Q: What surface does this minibinder cover on its target, a bacterial orotate phosphoribosyltransferase?

The target sequence is MQEKEILDIFKQCEAYQQGHFKLSSGLHSGFYLQCAKVLQDPVIAERLCRFLAHKMGMIKPDIVIGPAMGGIVISYEMARVLGTRSIFSERDKDGKMALRRGFVLPSGSNVLIAEDVLTTGKSIKEVLELMKDDGISVVGVACLIDRSVELVELQGIRVYSLLRLNIPVYKETDCPLCKEGIPIVKPGSRMIV

The 90-residue starting binder is QRRNRRPLTPAENARYAALIKEAVRERLIADGYSAEFAALALSVLSELLSNHIRKGDMNLADTYEDLMGDDGDFFVADVIQVARQRRARQ

Computed backbone of the complex, before any changes:
């Protein structure tokens, strides 16, 4: 599966849109990314995760873990294609990443971390902290989209992705799309009240 | 998603602006960015928050909730990207 084919799937699902968007930060962008829109279709999710697993070669984790919410579906689909099980971490009331619902990481486990989009790597680093105890080995990080900057240090753990995307963002005063007069929208906020 | 449409008072805006900036600062330092880069990123963030307050187009309490939620990494990554662009133009 070529990079262009993967990008076309994201576009067809409206998971990667071109336009003029006002992001939650207030910054402007000509692109909007929402991986949930490809992951909502189990057939598409399985296809993408089979290709991602193929890129990982002979890696066979005992468990796949994804941080909630973005990591839940991809970790489940990766576990299915790899023939193992998935768990997820979630934040407690203090915002601290934790394993809940009785999930456990057995000592001696080989673990794959799965995320829909890699950005700063904060959530992945927090999942790594859950596994600081002896006997757990993280064999990789798998994501659909890698948006990370080079400063993301994951302790030498390899990242596998379908696409690496550079999505430009601009201050309102520097935005070329504003200068072209293209109308701006907030993605996912078109509720009619 | 239901949003509180009550405008924040100037004191509430100042309080949430400070909370947002401190949360981003802590994230940048924890992620290994230098103090100098963190200061640049916070300058970018201060401009963004002032614009939101002036335009009244977002409630800063909702912005803080978004930052502290599951998608807050996107917020921080966008701020980092603009700060990198500003530094590169020097």

A: It covers the target's strands and loop at K22 to L27, a patch around T119 and K122, the R147 loop, and the stretch from I167 to D174, mainly using its second and fourth helices. All structures and binding effects here are computed, and only experiments could confirm them. Each mutant is compared with the parent, the best design so far.

Q: What does D70I do?

A: Binder D70 sits in a loop and grazes target A68, M69 and R91. The mutant ranks worse and has no reliable bound pose. Such faint contacts don't explain that, though aspartate may suit the loop's shape.

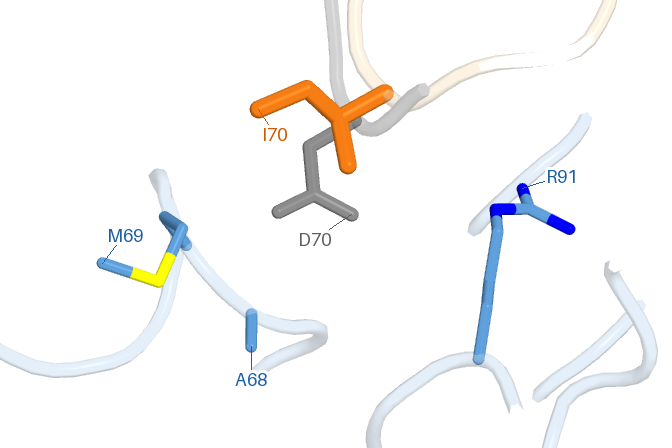
Binder replacement D70I is shown with the old side chain gray, the new one orange, and target A68, M69 and R91 blue. Only one of the repeated predictions is pictured each time, with dashes for its possible hydrogen bonds; only those that persist from model to model count as bonds in the text.

Q: What about V76N with D78L?

A: In the binder's helix 4, V76 rests against target T120, while D78 forms a salt bridge with target R147 and touches V169. The pair is computed to be unfavorable, and the binder cannot be placed with confidence. Losing either a nonpolar contact or a charge pair could be responsible.

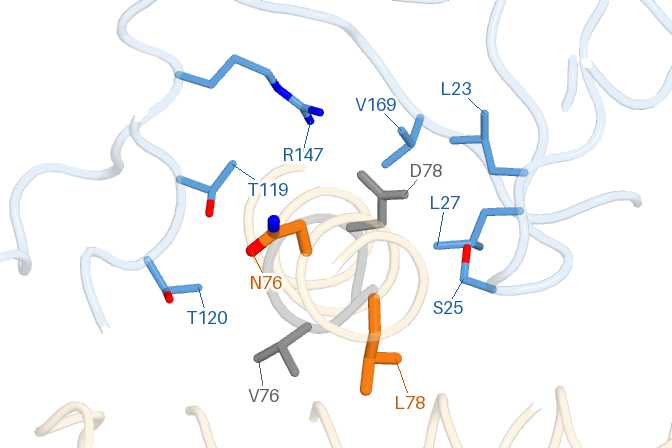
D78L and V76N are laid onto the parent's pose near target T120, R147 and V169.

Q: And D78Q alone?

A: This takes the charge from the binder's partner for target R147, and it ranks about the same, so the parent stays. Glutamine touches target L23 and hydrogen-bonds to S25, which may offset the lost salt bridge.

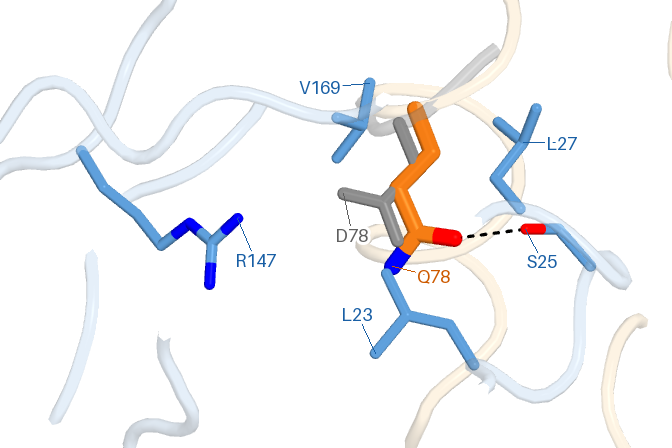
D78Q appears among target L23, S25, R147 and V169.

Q: How does L48M fare?

A: Binder L48, in helix 2, lies against target L27. The replacement is computed to be neutral. Methionine keeps that contact and reaches target K171, apparently serving as a similar nonpolar side chain.

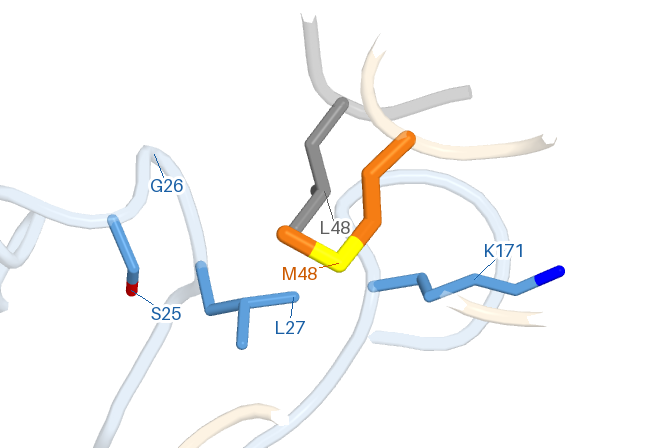
L48M is shown with target G26, L27 and K171.

Q: What happens with F74V and R86W?

A: In helix 4, binder F74 contacts target V117 and T119, and binder R86 sits near target K171, another positive charge. The ranking hardly moves. Both new side chains only brush the target, and binder D31 loses its salt bridge to target K125. Relief from repulsion may balance the lost contacts.

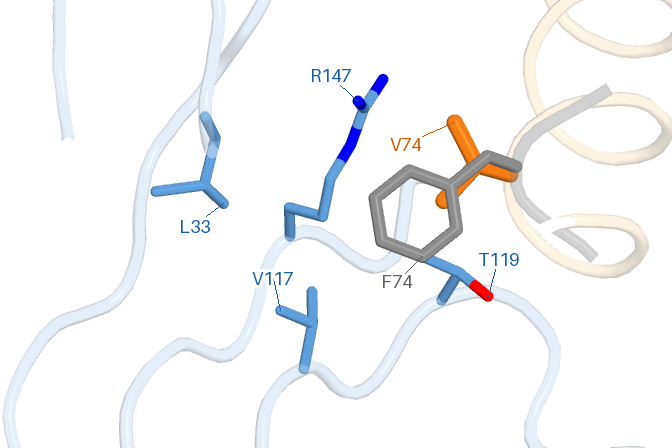
F74V is drawn beside target V117, T119 and R147.

Q: What about Q1V?

A: Q1, at the binder's tip, has no lasting contact with the target. The mutant ranks level with the parent. Valine makes none either, which probably explains why.

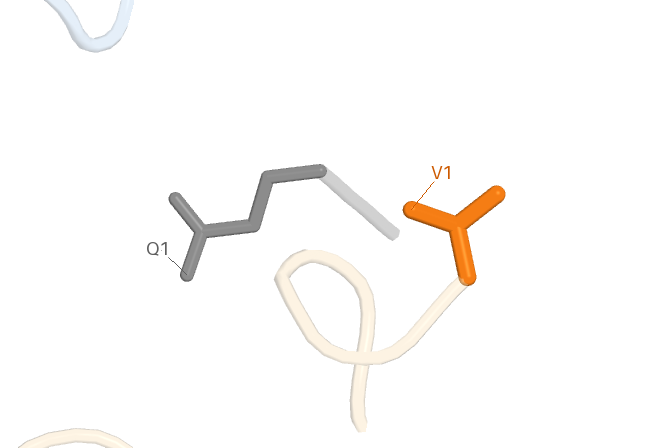
Q1V is shown with the parent laid onto the new pose and no target residue close enough to draw.

Q: And L48K with D66Q?

A: Binder L48 touches target L27, while D66, in the binder's helix 3, skims target S24. This mutant ranks worse, with no dependable pose. A charge beside the target's nonpolar L27 is a plausible cause, but the two effects cannot be separated.

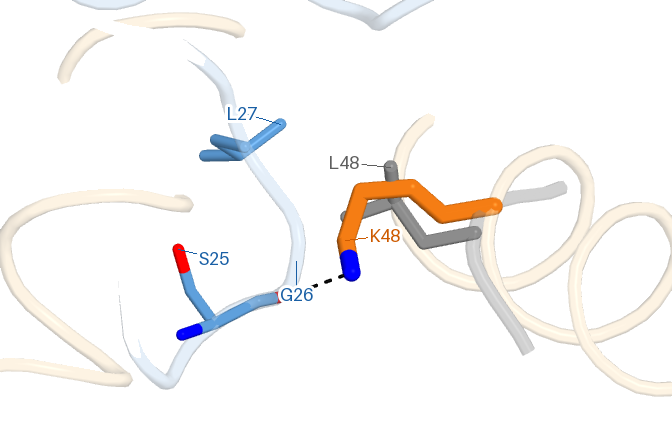
L48K appears with target S25, G26 and L27.

Q: What does R27A do?

A: Binder R27, in helix 1, lies against target K122 despite their like charges. The replacement is computed to be neutral. Alanine loses the contact, while binder D73 gains hydrogen bonds to target S123. The arginine's packing and repulsion may roughly cancel.

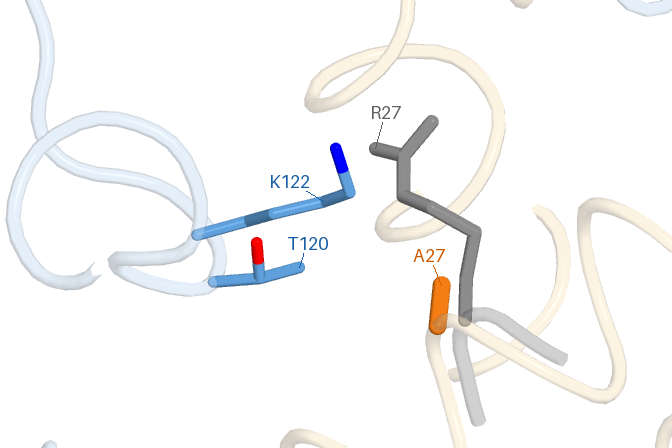
R27A is shown near target T120 and K122.

Q: How about Q85Y?

A: Binder Q85, in helix 4, hydrogen-bonds to the backbone of target V169. Tyrosine is computed to be unfavorable and leaves the pose uncertain. Its rigid ring probably cannot reproduce the geometry of that bond.

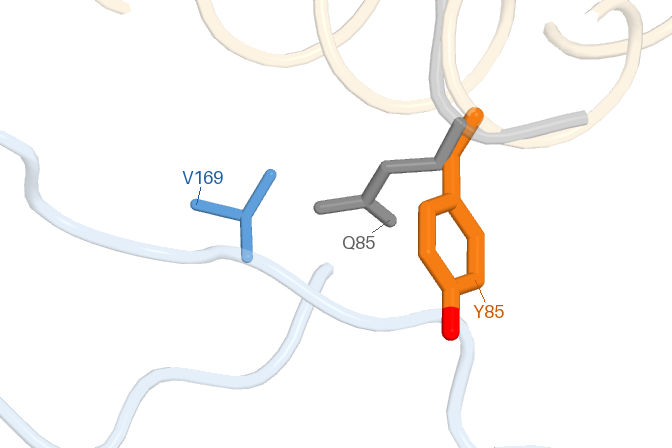
Q85Y is drawn with target V169.

Q: What comes of D70T with A77E?

A: Binder D70 lightly touches target A68, M69 and R91, and A77, in the binder's helix 4, just reaches target T119 and T120. The mutant ranks worse and lacks a trustworthy pose. Glutamate may crowd the site, or the loop may need its aspartate.

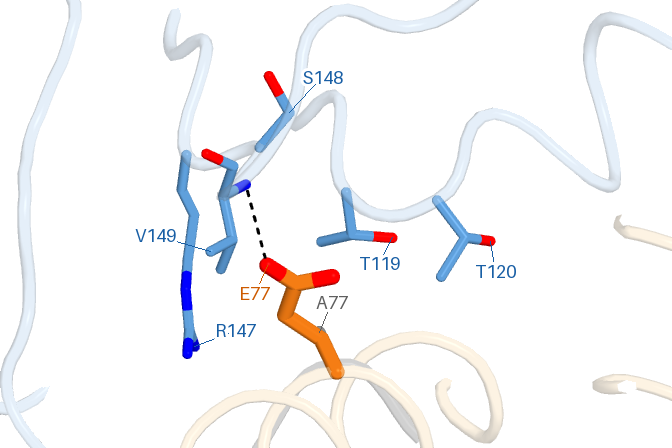
A77E appears near target T119, T120 and R147.

Q: And D31F with D70V?

A: Binder D31, in helix 1, pairs with target K125, and binder D70 has only its faint contacts. The combination is computed to be unfavorable, with no convincing placement. The lost salt bridge is a doubtful explanation, since the F74V and R86W mutant loses it at no net cost. Replacing D70 is the more consistent suspect.

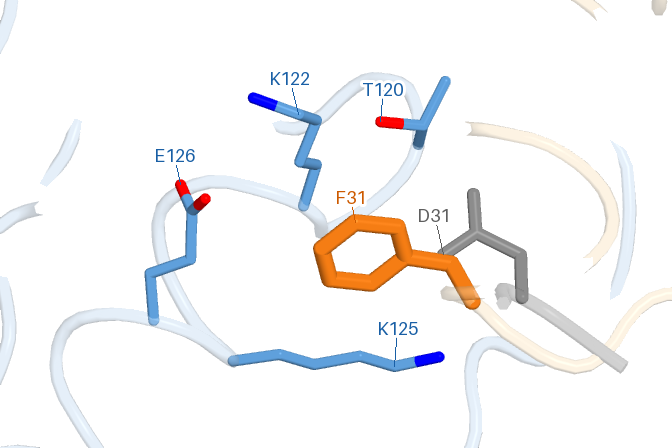
D31F is shown with target K122, K125 and E126.

Q: What about F74Q with R86E?

A: Binder F74 lies on target V117 and T119, and binder R86 faces the like charge of target K171. This mutant ranks far better and becomes the parent. Q74 lies along target R147 and hydrogen-bonds to it, while E86 forms a salt bridge with target K171, despite the target's acidic D174 nearby. Binder Y33, M58 and Q81 also gain contacts, though D31 loses its bridge. Complementing the two basic target residues probably helps, but neither replacement can be credited alone.

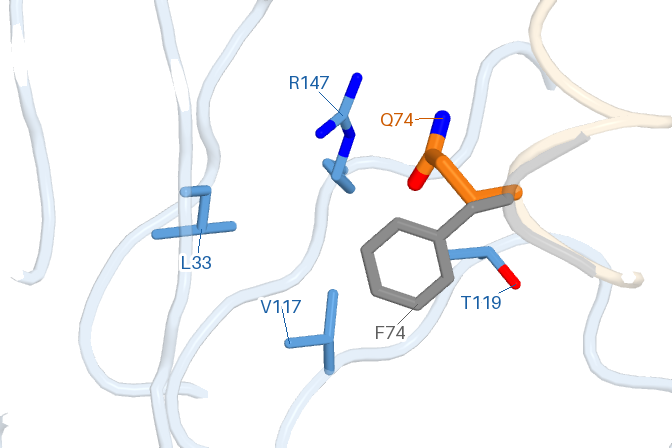
F74Q is drawn beside target V117, T119 and R147.

Q: How do H52D and K55Y fare?

A: In helix 2, binder H52 touches target G26, and binder K55 pairs with target E172. The mutant ranks worse than the new parent. D52 forms a salt bridge with target K22, but Y55 finds no stable partner, so the new bridge may not repay the contacts given up.

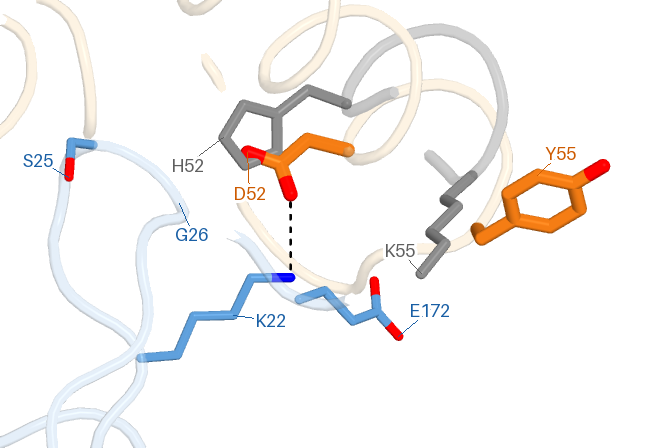
H52D and K55Y appear with target K22, G26 and E172.

Q: What does L48A do?

A: It shortens the binder leucine that meets target L27. The replacement is computed to be strongly favorable and is carried forward. A48 sits against target G26, while binder D57, M58 and T63 gain contacts with target K22, L23 and S24, respectively. A small side chain probably lets the binder settle closer than leucine or methionine allows.

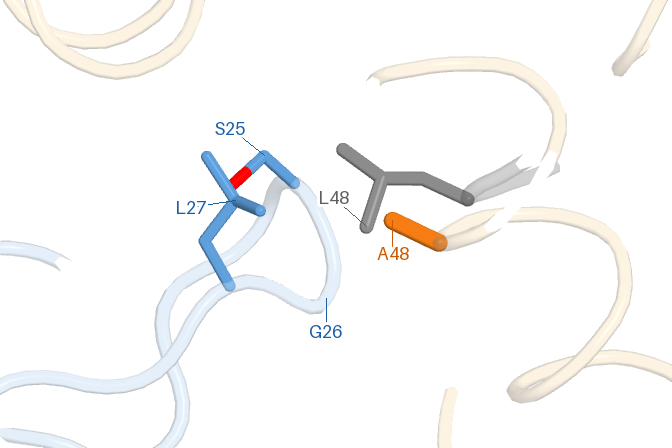
L48A is shown with target S25, G26 and L27.

Q: And H52I with K55H?

A: In this parent, binder H52 has no persistent contact, and binder K55 still pairs with target E172. The mutant ranks better and becomes the parent. I52 rests on target G26, and H55 touches and hydrogen-bonds to target E172, which gains a salt bridge from binder R54. Covering the glycine while keeping the glutamate engaged may explain the gain, which belongs to the pair.

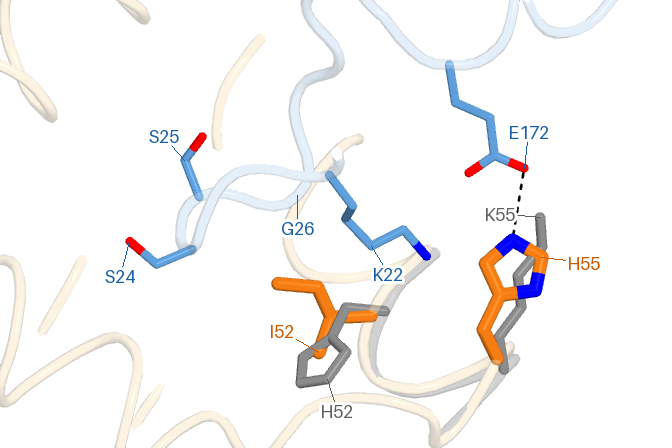
H52I and K55H are drawn near target K22, G26 and E172.

Q: What about R2F with D78Q?

A: Binder R2, in a loop, has no regular partner, while binder D78 pairs with target R147 and touches V169. The combination is computed to be unfavorable. F2 reaches target M191, and Q78 contacts target L23, S25 and V169 without the salt bridge. Since D78Q alone is neutral in the starting design, either the bridge matters more in this parent or F2 carries a cost.

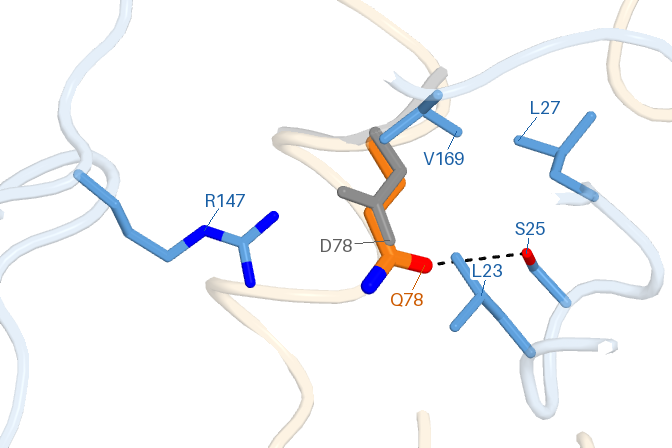
D78Q appears among target L23, S25, R147 and V169.

Q: How do R27V and E86Y fare?

A: Binder R27 touches target K122, and binder E86 pairs with target K171. The mutant ranks worse. V27 keeps its predecessor's contact, but Y86 only grazes K171, making the lost salt bridge the likelier cause.

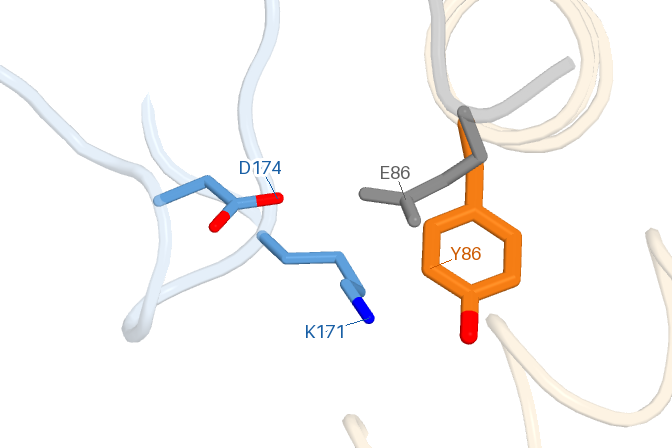
E86Y is shown with target K171 and D174.

Q: What does A48Y do?

A: Binder A48 now sits against target G26 and L27. Tyrosine ranks far worse, and no reliable pose emerges. The ring is probably too bulky for so close an approach.

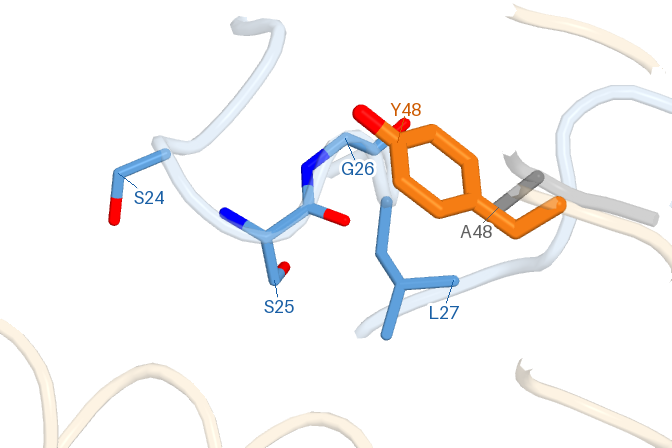
A48Y is drawn with target S24, S25, G26 and L27.

Q: Which design ranks best overall?

A: The one carrying L48A, H52I, K55H, F74Q and R86E ranks far better than the start and has a confidently predicted interface.

Its sequence is QRRNRRPLTPAENARYAALIKEAVRERLIADGYSAEFAALALSVLSEALSNIIRHGDMNLADTYEDLMGDDGDQFVADVIQVARQERARQ

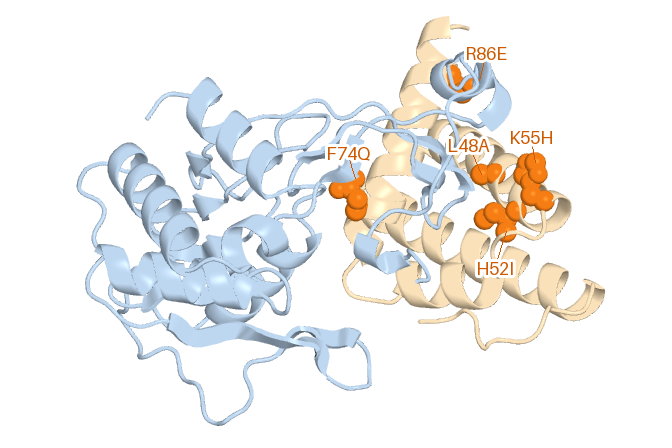
The whole final complex shows the target in pale blue and the binder in pale orange, with side chains that differ from the start as orange spheres.

Q: What does this target want from a binder?

A: In the binder's helix 2, the predictions favor a small side chain at 48 against target G26 and L27. They also favor nonpolar I52 together with H55, a hydrogen-bond partner for target E172. In helix 4, they favor polar Q74 toward target R147 together with acidic E86 toward target K171. Between those, binder D78 pairs with target R147, binder V82 supplies nonpolar packing on target L27 and V169, and the amides of binder Q81 and Q85 bond to the target's backbone.

The predictions disfavor tyrosine at binder positions 48 and 85, and replacing binder D70. Less certainly, because the evidence comes from paired replacements, they argue against lysine at 48 and against giving up the polar contacts that 55 and 86 make with target E172 and K171.